# Substitutions in a minibinder against a fungal cyclin-dependent kinase regulatory subunit

The starting design was an 82-residue helical minibinder that laid its first two helices across strands and loops of its target, the cyclin-dependent kinases regulatory subunit from Fungi incertae sedis.

Target sequence: MSNSDQRAEDIAAHREEIYYSSRYSDDENEYRHVTLPKQIARWVPEGRLMSEEEWRDLGVQQSAGWEHYMIHAPEPHILLFRREKDYQLKYPNGKPKQSTSSTTTATKAGAVGGLAG

Starting binder: SDKELEREIKDYIKKVSERMASSGLKPETIIEFLSFIAQLHDIAEKVKGKKGEELKKLRKQFDKLVKKLEKELEKKIKEENQ

The two are predicted to dock like this:
């Protein structure tokens, strides 16, 4: 018996119980919260934010561009996500391929958007 | 029955979350309501397998929580959209 086997079983058995809220927004960003069932929530790292690979590995399924941006300490099983508002309009082909040739064609803001990759 | 109440609670969570999302409230205000959302999920879990008096008690807890949530939400919507 191993923790990795138990983790995979918990995720497979309970991924359909993950609740995805509707999106809400301010002037700059859109937001969503995702509520994990207890059986998946036990595998959330304590006290740190997850990378996209990490939260997708827990069974969270959502489109590109979402960032786990804040921990809601009273209820850490409720994951808080943020994405740039109008993401698909601003990046119709996804985030631009980052040319590292040192040209100024990509703004510094474009380099910040590399998290969605 | 416990399955009916569980479904009713889960349907309500979806409904109220959609209402908050379309309300015009600021994201930081919506975050203030996450304790209500967490409590609703907790009640939905607790109703599983319950019958009789236990189920009636959980129904009353759900109804009270809904009443409080709706009152606070209407208050915040009025405050922020005015």
């Amino acid at each position: 018996m191993s923790n990795s086997d138990q983790r995979a079983e918990d995720i497979a058995a309970h991924r359909e119980e993950i609740y995805y809220s509707s999106r809400y927004s301010d002037d700059e960003n859109e937001y969503r919260h995702v509520t994990l069932p207890k059986q998946i929530a036990r595998w959330v790292p304590e006290g740190r934010l997850m990378s996209e690979e990490e939260w997708r590995d827990l069974g969270v399924q959502q489109s590109a561009g979402w960032e786990h941006y804040m921990i809601h300490a009273p209820e850490p099983h409720i994951l808080l996500f943020r994405r740039e508002k109008d993401y698909q309009l601003k990046y119709p082909n996804g985030k631009p391929k980052q040319s590292t040739s040192s040209t100024t064609t990509a703004t510094k803001a474009g380099a910040v958007g590399g998290l969605a990759g | 029955s416990d399955k009916e109440l569980e479904r009713e609670i889960k349907d309500y969570i979806k409904k109220v979350s959609e209402r908050m999302a379309s309300s015009g409230l600021k994201p930081e205000t919506i975050i203030e309501f996450l304790s209500f959302i967490a409590q609703l999920h907790d009640i939905a879990e607790k109703v599983k397998g319950k019958k009789g008096e236990e189920l009636k008690k959980l129904r009353k807890q759900f109804d009270k929580l809904v009443k409080k949530l709706e009152k606070e939400l209407e208050k915040k919507i009025k405050e922020e959209n005015q």

On binder helix 1, Ile13 and Ser17 rested against target Tyr19, and Ala21 against target Ser22. Early in helix 2, Pro27 met target Tyr24, Ser25, Asp26 and Tyr31, while Ile30 touched target Tyr24. Further along, Leu34 covered target His33, His72 and Ile78, Ala38 met target Glu75, and His41 reached target Tyr19 and Thr35.

All structures and outcomes here came from computational prediction, with no assay behind them. Each candidate was made from, and compared with, the best design so far, called the incumbent.

## Candidate 1: p.Ala21Trp

Binder Ala21, against target Ser22, became tryptophan. Following this substitution, the binder was predicted to bind far less tightly. No reliable pose emerged, perhaps because the indole could not fit beside the target loop.

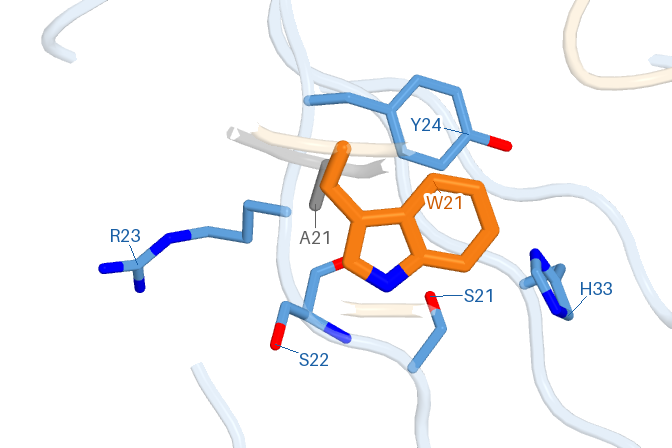
Binder p.Ala21Trp, with the old side chain gray, the new one orange, and target Ser21 to Tyr24 and His33 blue. Dashes in these pictures mark polar contacts in a single prediction; a bond that most other predictions lack is treated as absent in the text.

## Candidate 2: p.Pro27Glu

Glutamate replaced binder Pro27, which touched target Tyr24, Ser25, Asp26 and Tyr31. Binding-wise, the variant was modelled as impaired. Glu27 kept target Tyr31 and hydrogen-bonded to target Tyr69, but left the other partners. A compact ring probably suited this loop better than a carboxylate near target Asp26.

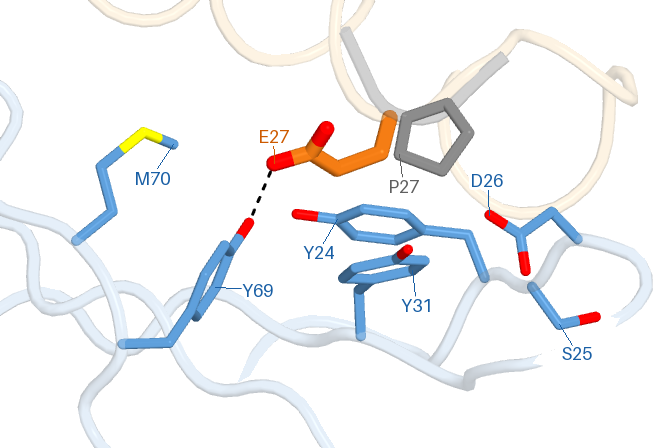
Binder p.Pro27Glu with target Tyr24 to Asp26, Tyr31 and Tyr69.

## Candidate 3: p.Asp42Pro

The binder was altered by putting proline at Asp42, which grazed target Lys38. Its predicted grip was thereby greatly loosened. The complex had no dependable arrangement. Proline lacks the amide hydrogen a helix needs, so it may have distorted helix 2.

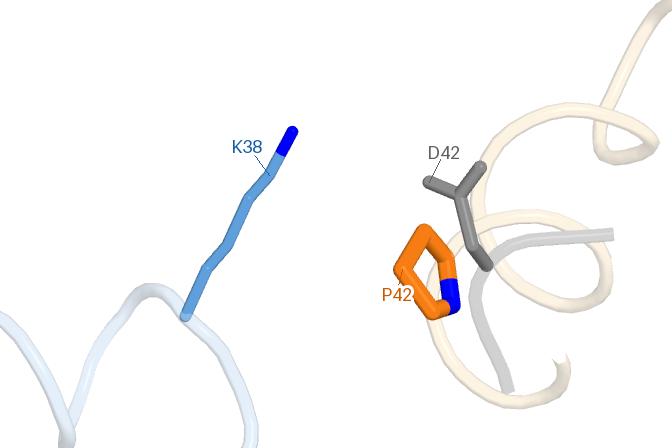
Binder p.Asp42Pro with target Lys38.

## Candidate 4: p.Ala21Asp

Binder Ala21, beside target Ser22, became aspartate. Afterward, the binder was expected to bind much less tightly. Its placement was uncertain, and burying a charge in a close fit may have been too costly.

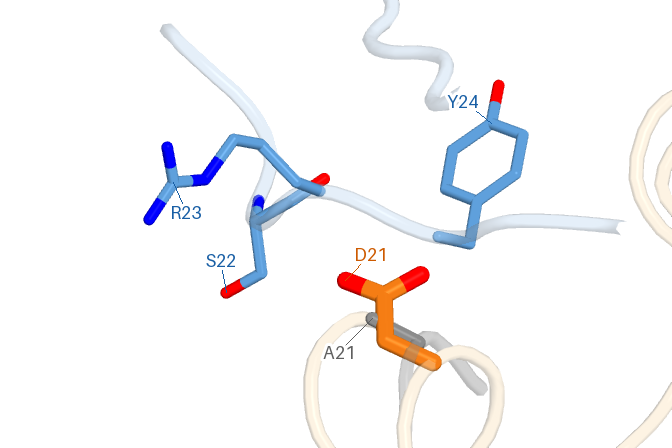
Binder p.Ala21Asp with target Ser22, Arg23 and Tyr24.

## Candidate 5: p.His41Phe

Phenylalanine replaced binder His41, which lay on target Tyr19 and Thr35. Predicted binding improved, and this became the incumbent. Phe41 had the same partners, so the gain plausibly came from a less polar ring that suited the tyrosine ring and threonine methyl and shed water more easily.

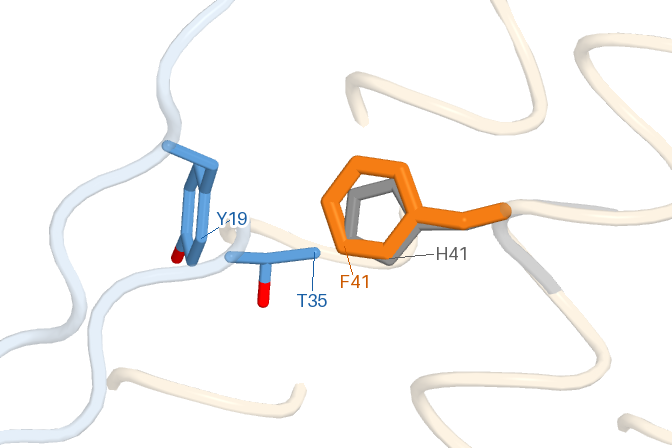
Binder p.His41Phe with target Tyr19 and Thr35.

## Candidate 6: p.Ser17His

Binder Ser17, now only brushing target Tyr19 and His33, was altered to histidine. The computed grip stayed about as it was, and serine was kept. His17 contacted target Tyr19, Ser21 and His33, hydrogen-bonding to the last. Binder Ala21 lost target Ser22, however, possibly offsetting those gains.

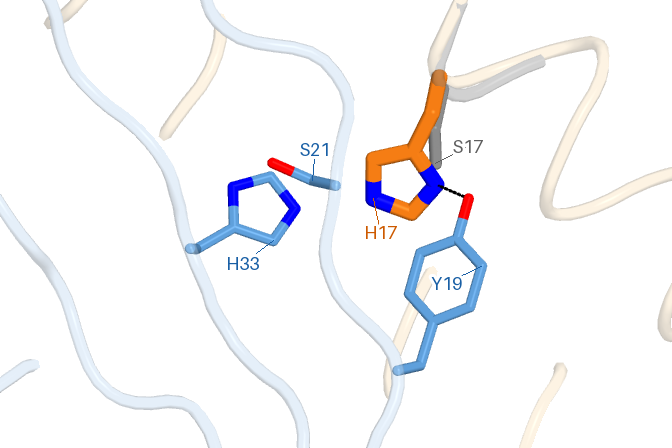
Binder p.Ser17His with target Tyr19, Ser21 and His33.

## Candidate 7: p.Ile31Gly

Binder Ile31, which in the incumbent leaned on target His72 and Leu80, became glycine. Following this, the binder was predicted to hold far less tightly. Gly31 made no lasting contact, although binder Leu34 picked up target Leu80. Lost packing and a more flexible helix 2 probably both contributed.

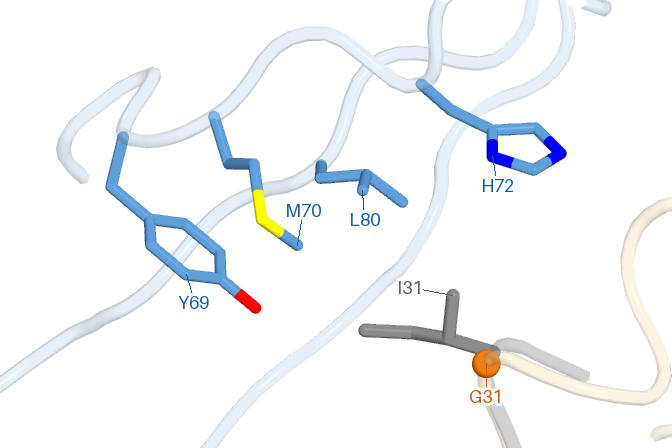
Binder p.Ile31Gly with target Tyr69, Met70, His72 and Leu80.

## Candidate 8: p.Ala21Lys

Lysine replaced binder Ala21, then touching target Ser22 and Tyr24. Binding-wise, the prediction was severely impaired, with no trustworthy pose. Aromatic, acidic and basic replacements had all fared badly, suggesting that lack of room was the shared problem.

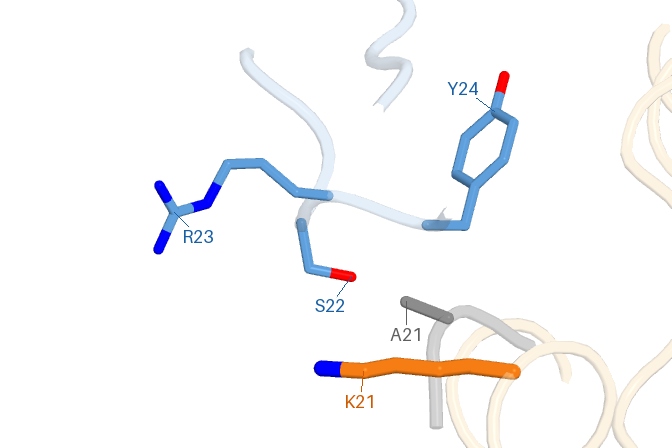
Binder p.Ala21Lys with target Ser22, Arg23 and Tyr24.

## Candidate 9: p.Ser17Asp

Binder Ser17, in faint contact with target Tyr19 and His33, was altered to aspartate. The modelled grip tightened, and Asp17 joined Phe41 in the incumbent. Asp17 hydrogen-bonded to both target residues and sat against the tyrosine, while binder Pro27 lost target Ser25. The short carboxylate apparently reached polar ring groups that serine had engaged poorly.

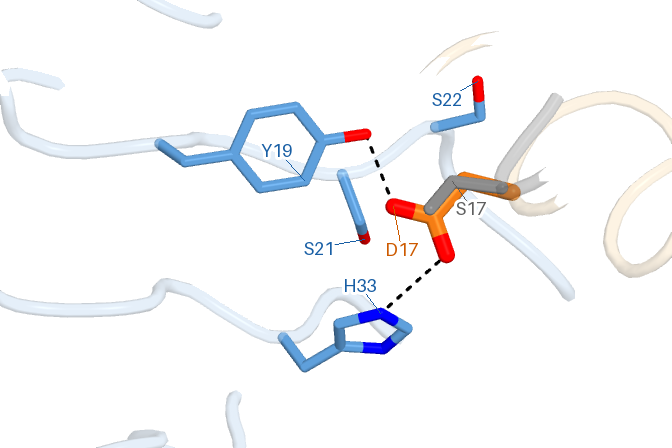
Binder p.Ser17Asp with target Tyr19, Ser21, Ser22 and His33.

## Candidate 10: p.Glu18Gln

Binder Glu18, which skimmed target Ser22 from helix 1, became glutamine. This binder was predicted to bind about as tightly as the incumbent, which stayed. Gln18 remained peripheral. Binder Asp17 traded its hydrogen bond with target His33 for bonds to the side chain and backbone of target Ser22 and contact with target Ser21, seemingly an even exchange.

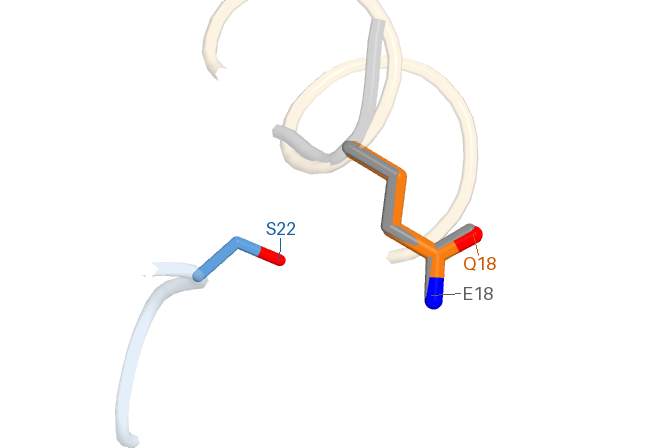
Binder p.Glu18Gln with target Ser22.

## Candidate 11: p.Ile30Leu

Leucine replaced binder Ile30, which rested on target Tyr24. Predicted binding was essentially unchanged, so isoleucine stayed. Leu30 covered the same ring, suggesting that either aliphatic shape served. Binder Asp17 again swapped its bond to target His33 for target Ser21 and Ser22.

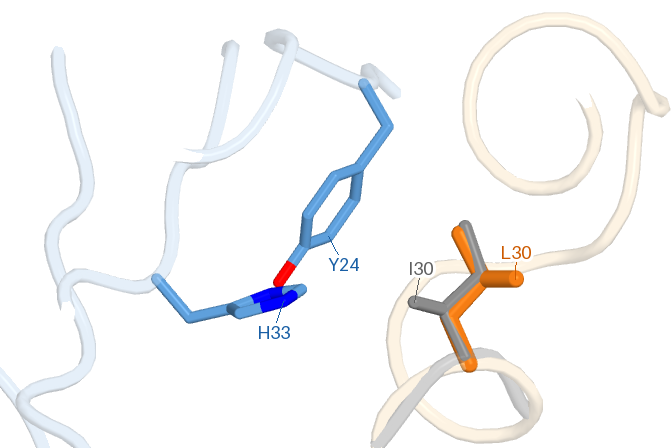
Binder p.Ile30Leu with target Tyr24 and His33.

## Candidate 12: p.Ile31Arg

Binder Ile31, by now against target Met70, His72 and Leu80, was altered to arginine. The expected grip held level, and the incumbent stood. Arg31 retained target Met70 and hydrogen-bonded to target Tyr69. Unlike glycine, it favors helices, and its polar tip may have compensated for the lost packing.

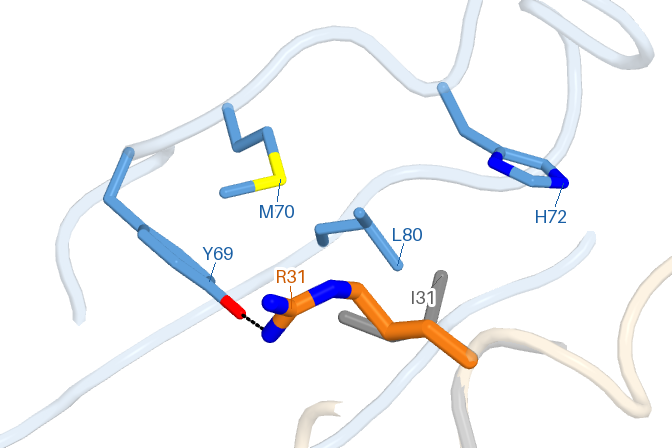
Binder p.Ile31Arg with target Tyr69, Met70, His72 and Leu80.

## Candidate 13: p.Phe62Leu

Binder Phe62, on helix 3 and without persistent target contact, became leucine. The resulting binder was computed to bind about as tightly and was not adopted. Leu62 also stayed off the interface, which probably explained the tolerance. Elsewhere, binder Asp17 gained target Ser21 and binder Pro27 regained target Ser25.

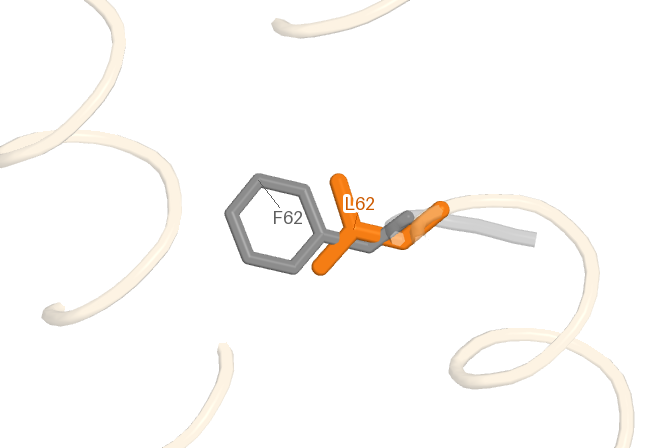
Binder p.Phe62Leu, with no target residue near enough to draw.

## Candidate 14: p.Ala38Thr

Threonine replaced binder Ala38, which touched target Glu75. Binding-wise, the variant was modelled as roughly unchanged, and alanine stayed. Thr38 contacted and hydrogen-bonded to target Glu75 and His77, and binder Asp17 gained target Ser21. The new bonds may merely have replaced bonds to water.

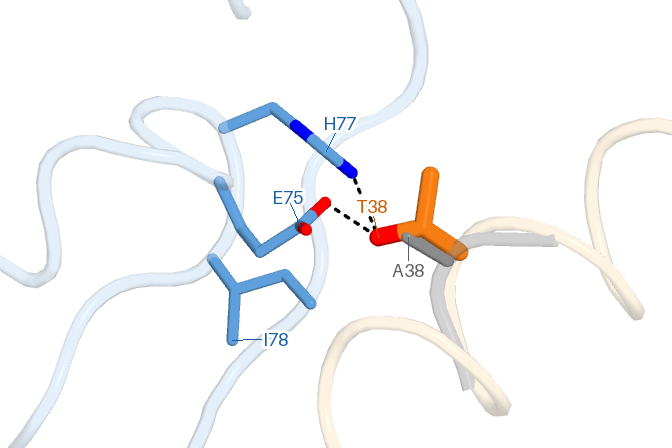
Binder p.Ala38Thr with target Glu75, His77 and Ile78.

## Candidate 15: p.Glu18Lys

Binder Glu18, at the fringe of target Ser22, was altered to lysine. The predicted grip remained much the same, leaving the incumbent in place. Lys18 hardly reached that serine, and binder Asp17 shifted from target His33 toward target Ser21 and Ser22. Charge seemed to matter little at position 18.

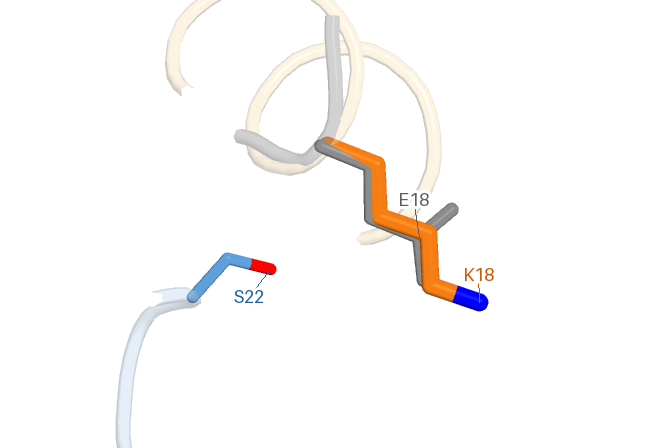
Binder p.Glu18Lys with target Ser22.

## Candidate 16: p.Leu34Pro

Binder Leu34, seated on target His33, His72 and Ile78, became proline. Following the substitution, the binder was expected to bind far less tightly. Pro34 kept target His33 and Ile78, but both it and binder Ile31 lost target His72. Binder Ser35 gained a hydrogen bond to target Glu75, probably too little to repay reduced packing and a strained helix 2.

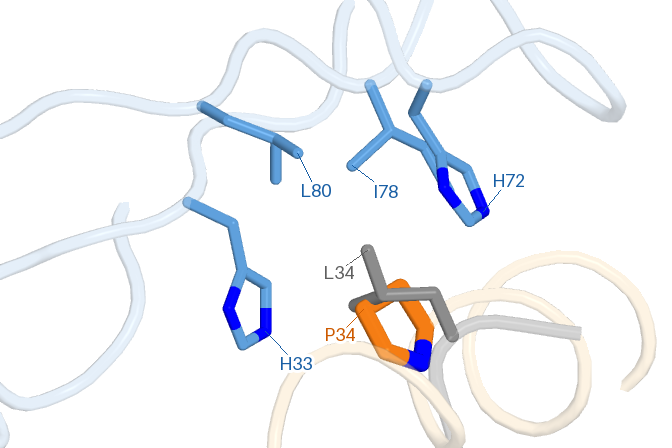
Binder p.Leu34Pro with target His33, His72, Ile78 and Leu80.

## Candidate 17: p.Glu18Pro

Proline replaced binder Glu18, which lightly touched target Ser22. Computed binding was about unchanged, and glutamate stayed. Pro18 was equally marginal, and binder Asp17 again exchanged its bond to target His33 for target Ser21 and Ser22. The contacts did not explain why helix 1 tolerated proline here.

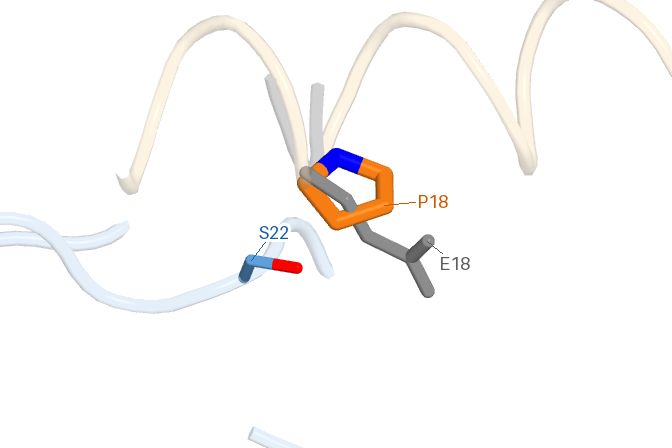
Binder p.Glu18Pro with target Ser22.

## Candidate 18: p.Phe41Val

Binder Phe41, lying against target Tyr19 and Thr35, was altered to valine. The modelled grip loosened. Val41 held no consistent target contact, and was presumably too short to span a gap that both histidine and phenylalanine had crossed.

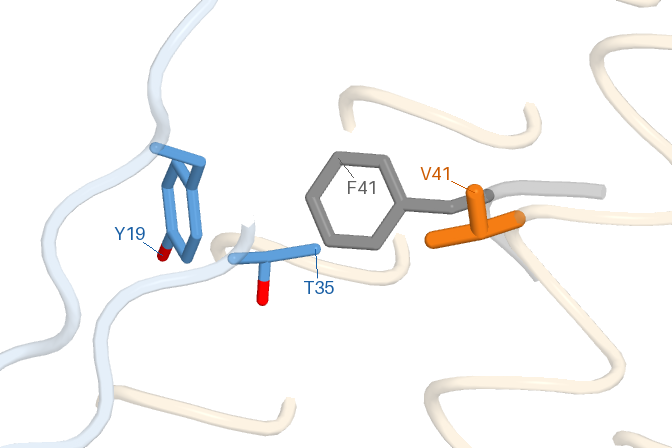
Binder p.Phe41Val with target Tyr19 and Thr35.

## Candidate 19: p.Leu34Tyr

Binder Leu34, against target His33, His72 and Ile78, became tyrosine. Afterward, the binder was predicted to bind less tightly. Tyr34 kept those partners, added target Leu80 and hydrogen-bonded to target Tyr24, while binder Asp17 switched from target His33 to target Ser21 and Ser22. The contacts alone did not explain the loss, though the larger ring may have crowded the site.

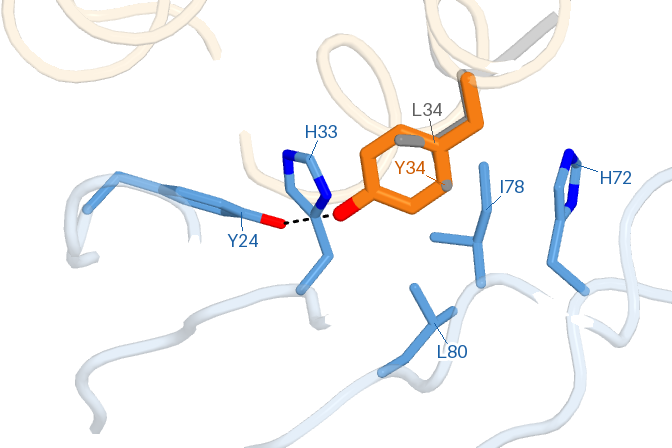
Binder p.Leu34Tyr with target Tyr24, His33, His72, Ile78 and Leu80.

## The final design: p.His41Phe + p.Ser17Asp

The best design carried p.His41Phe + p.Ser17Asp. It was predicted to bind far better than the start, with a confidently modelled interface.

Final binder: SDKELEREIKDYIKKVDERMASSGLKPETIIEFLSFIAQLFDIAEKVKGKKGEELKKLRKQFDKLVKKLEKELEKKIKEENQ

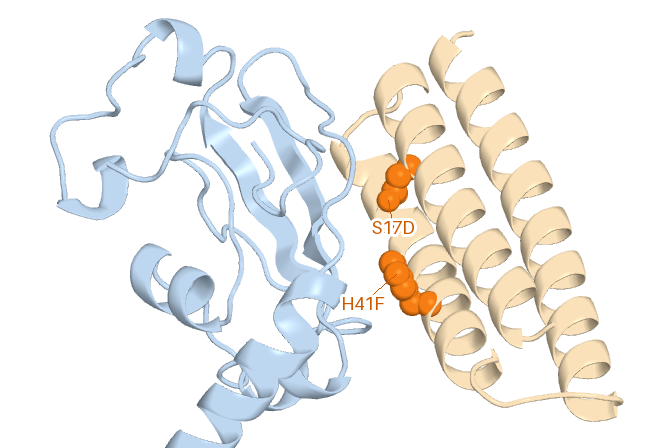
The final complex, with the target pale blue, the binder pale orange and the p.His41Phe + p.Ser17Asp side chains as orange spheres.

## What this target wants from a binder

Both gains came around target Tyr19. There the predictions favored aspartate at binder position 17, hydrogen-bonding to target Tyr19 and His33, and a nonpolar ring at 41 long enough to reach target Tyr19 and Thr35.

Elsewhere on the binder, they favored a small alanine at 21 against target Ser22, proline at 27 beside target Tyr24 and Tyr31, and leucine at 34 on target His33, His72 and Ile78. Position 31 appeared to need a substantial side chain, with isoleucine and arginine both serving. Position 30 accepted isoleucine or leucine, 38 accepted alanine or threonine, and 18 and 62 tolerated everything tried.

The predictions disfavored larger residues at 21, glutamate at 27, glycine at 31, tyrosine at 34, valine at 41, and proline within helix 2 at 34 or 42. Added hydrogen bonds alone were a poor guide to predicted binding, and fit to the available space seemed to matter more.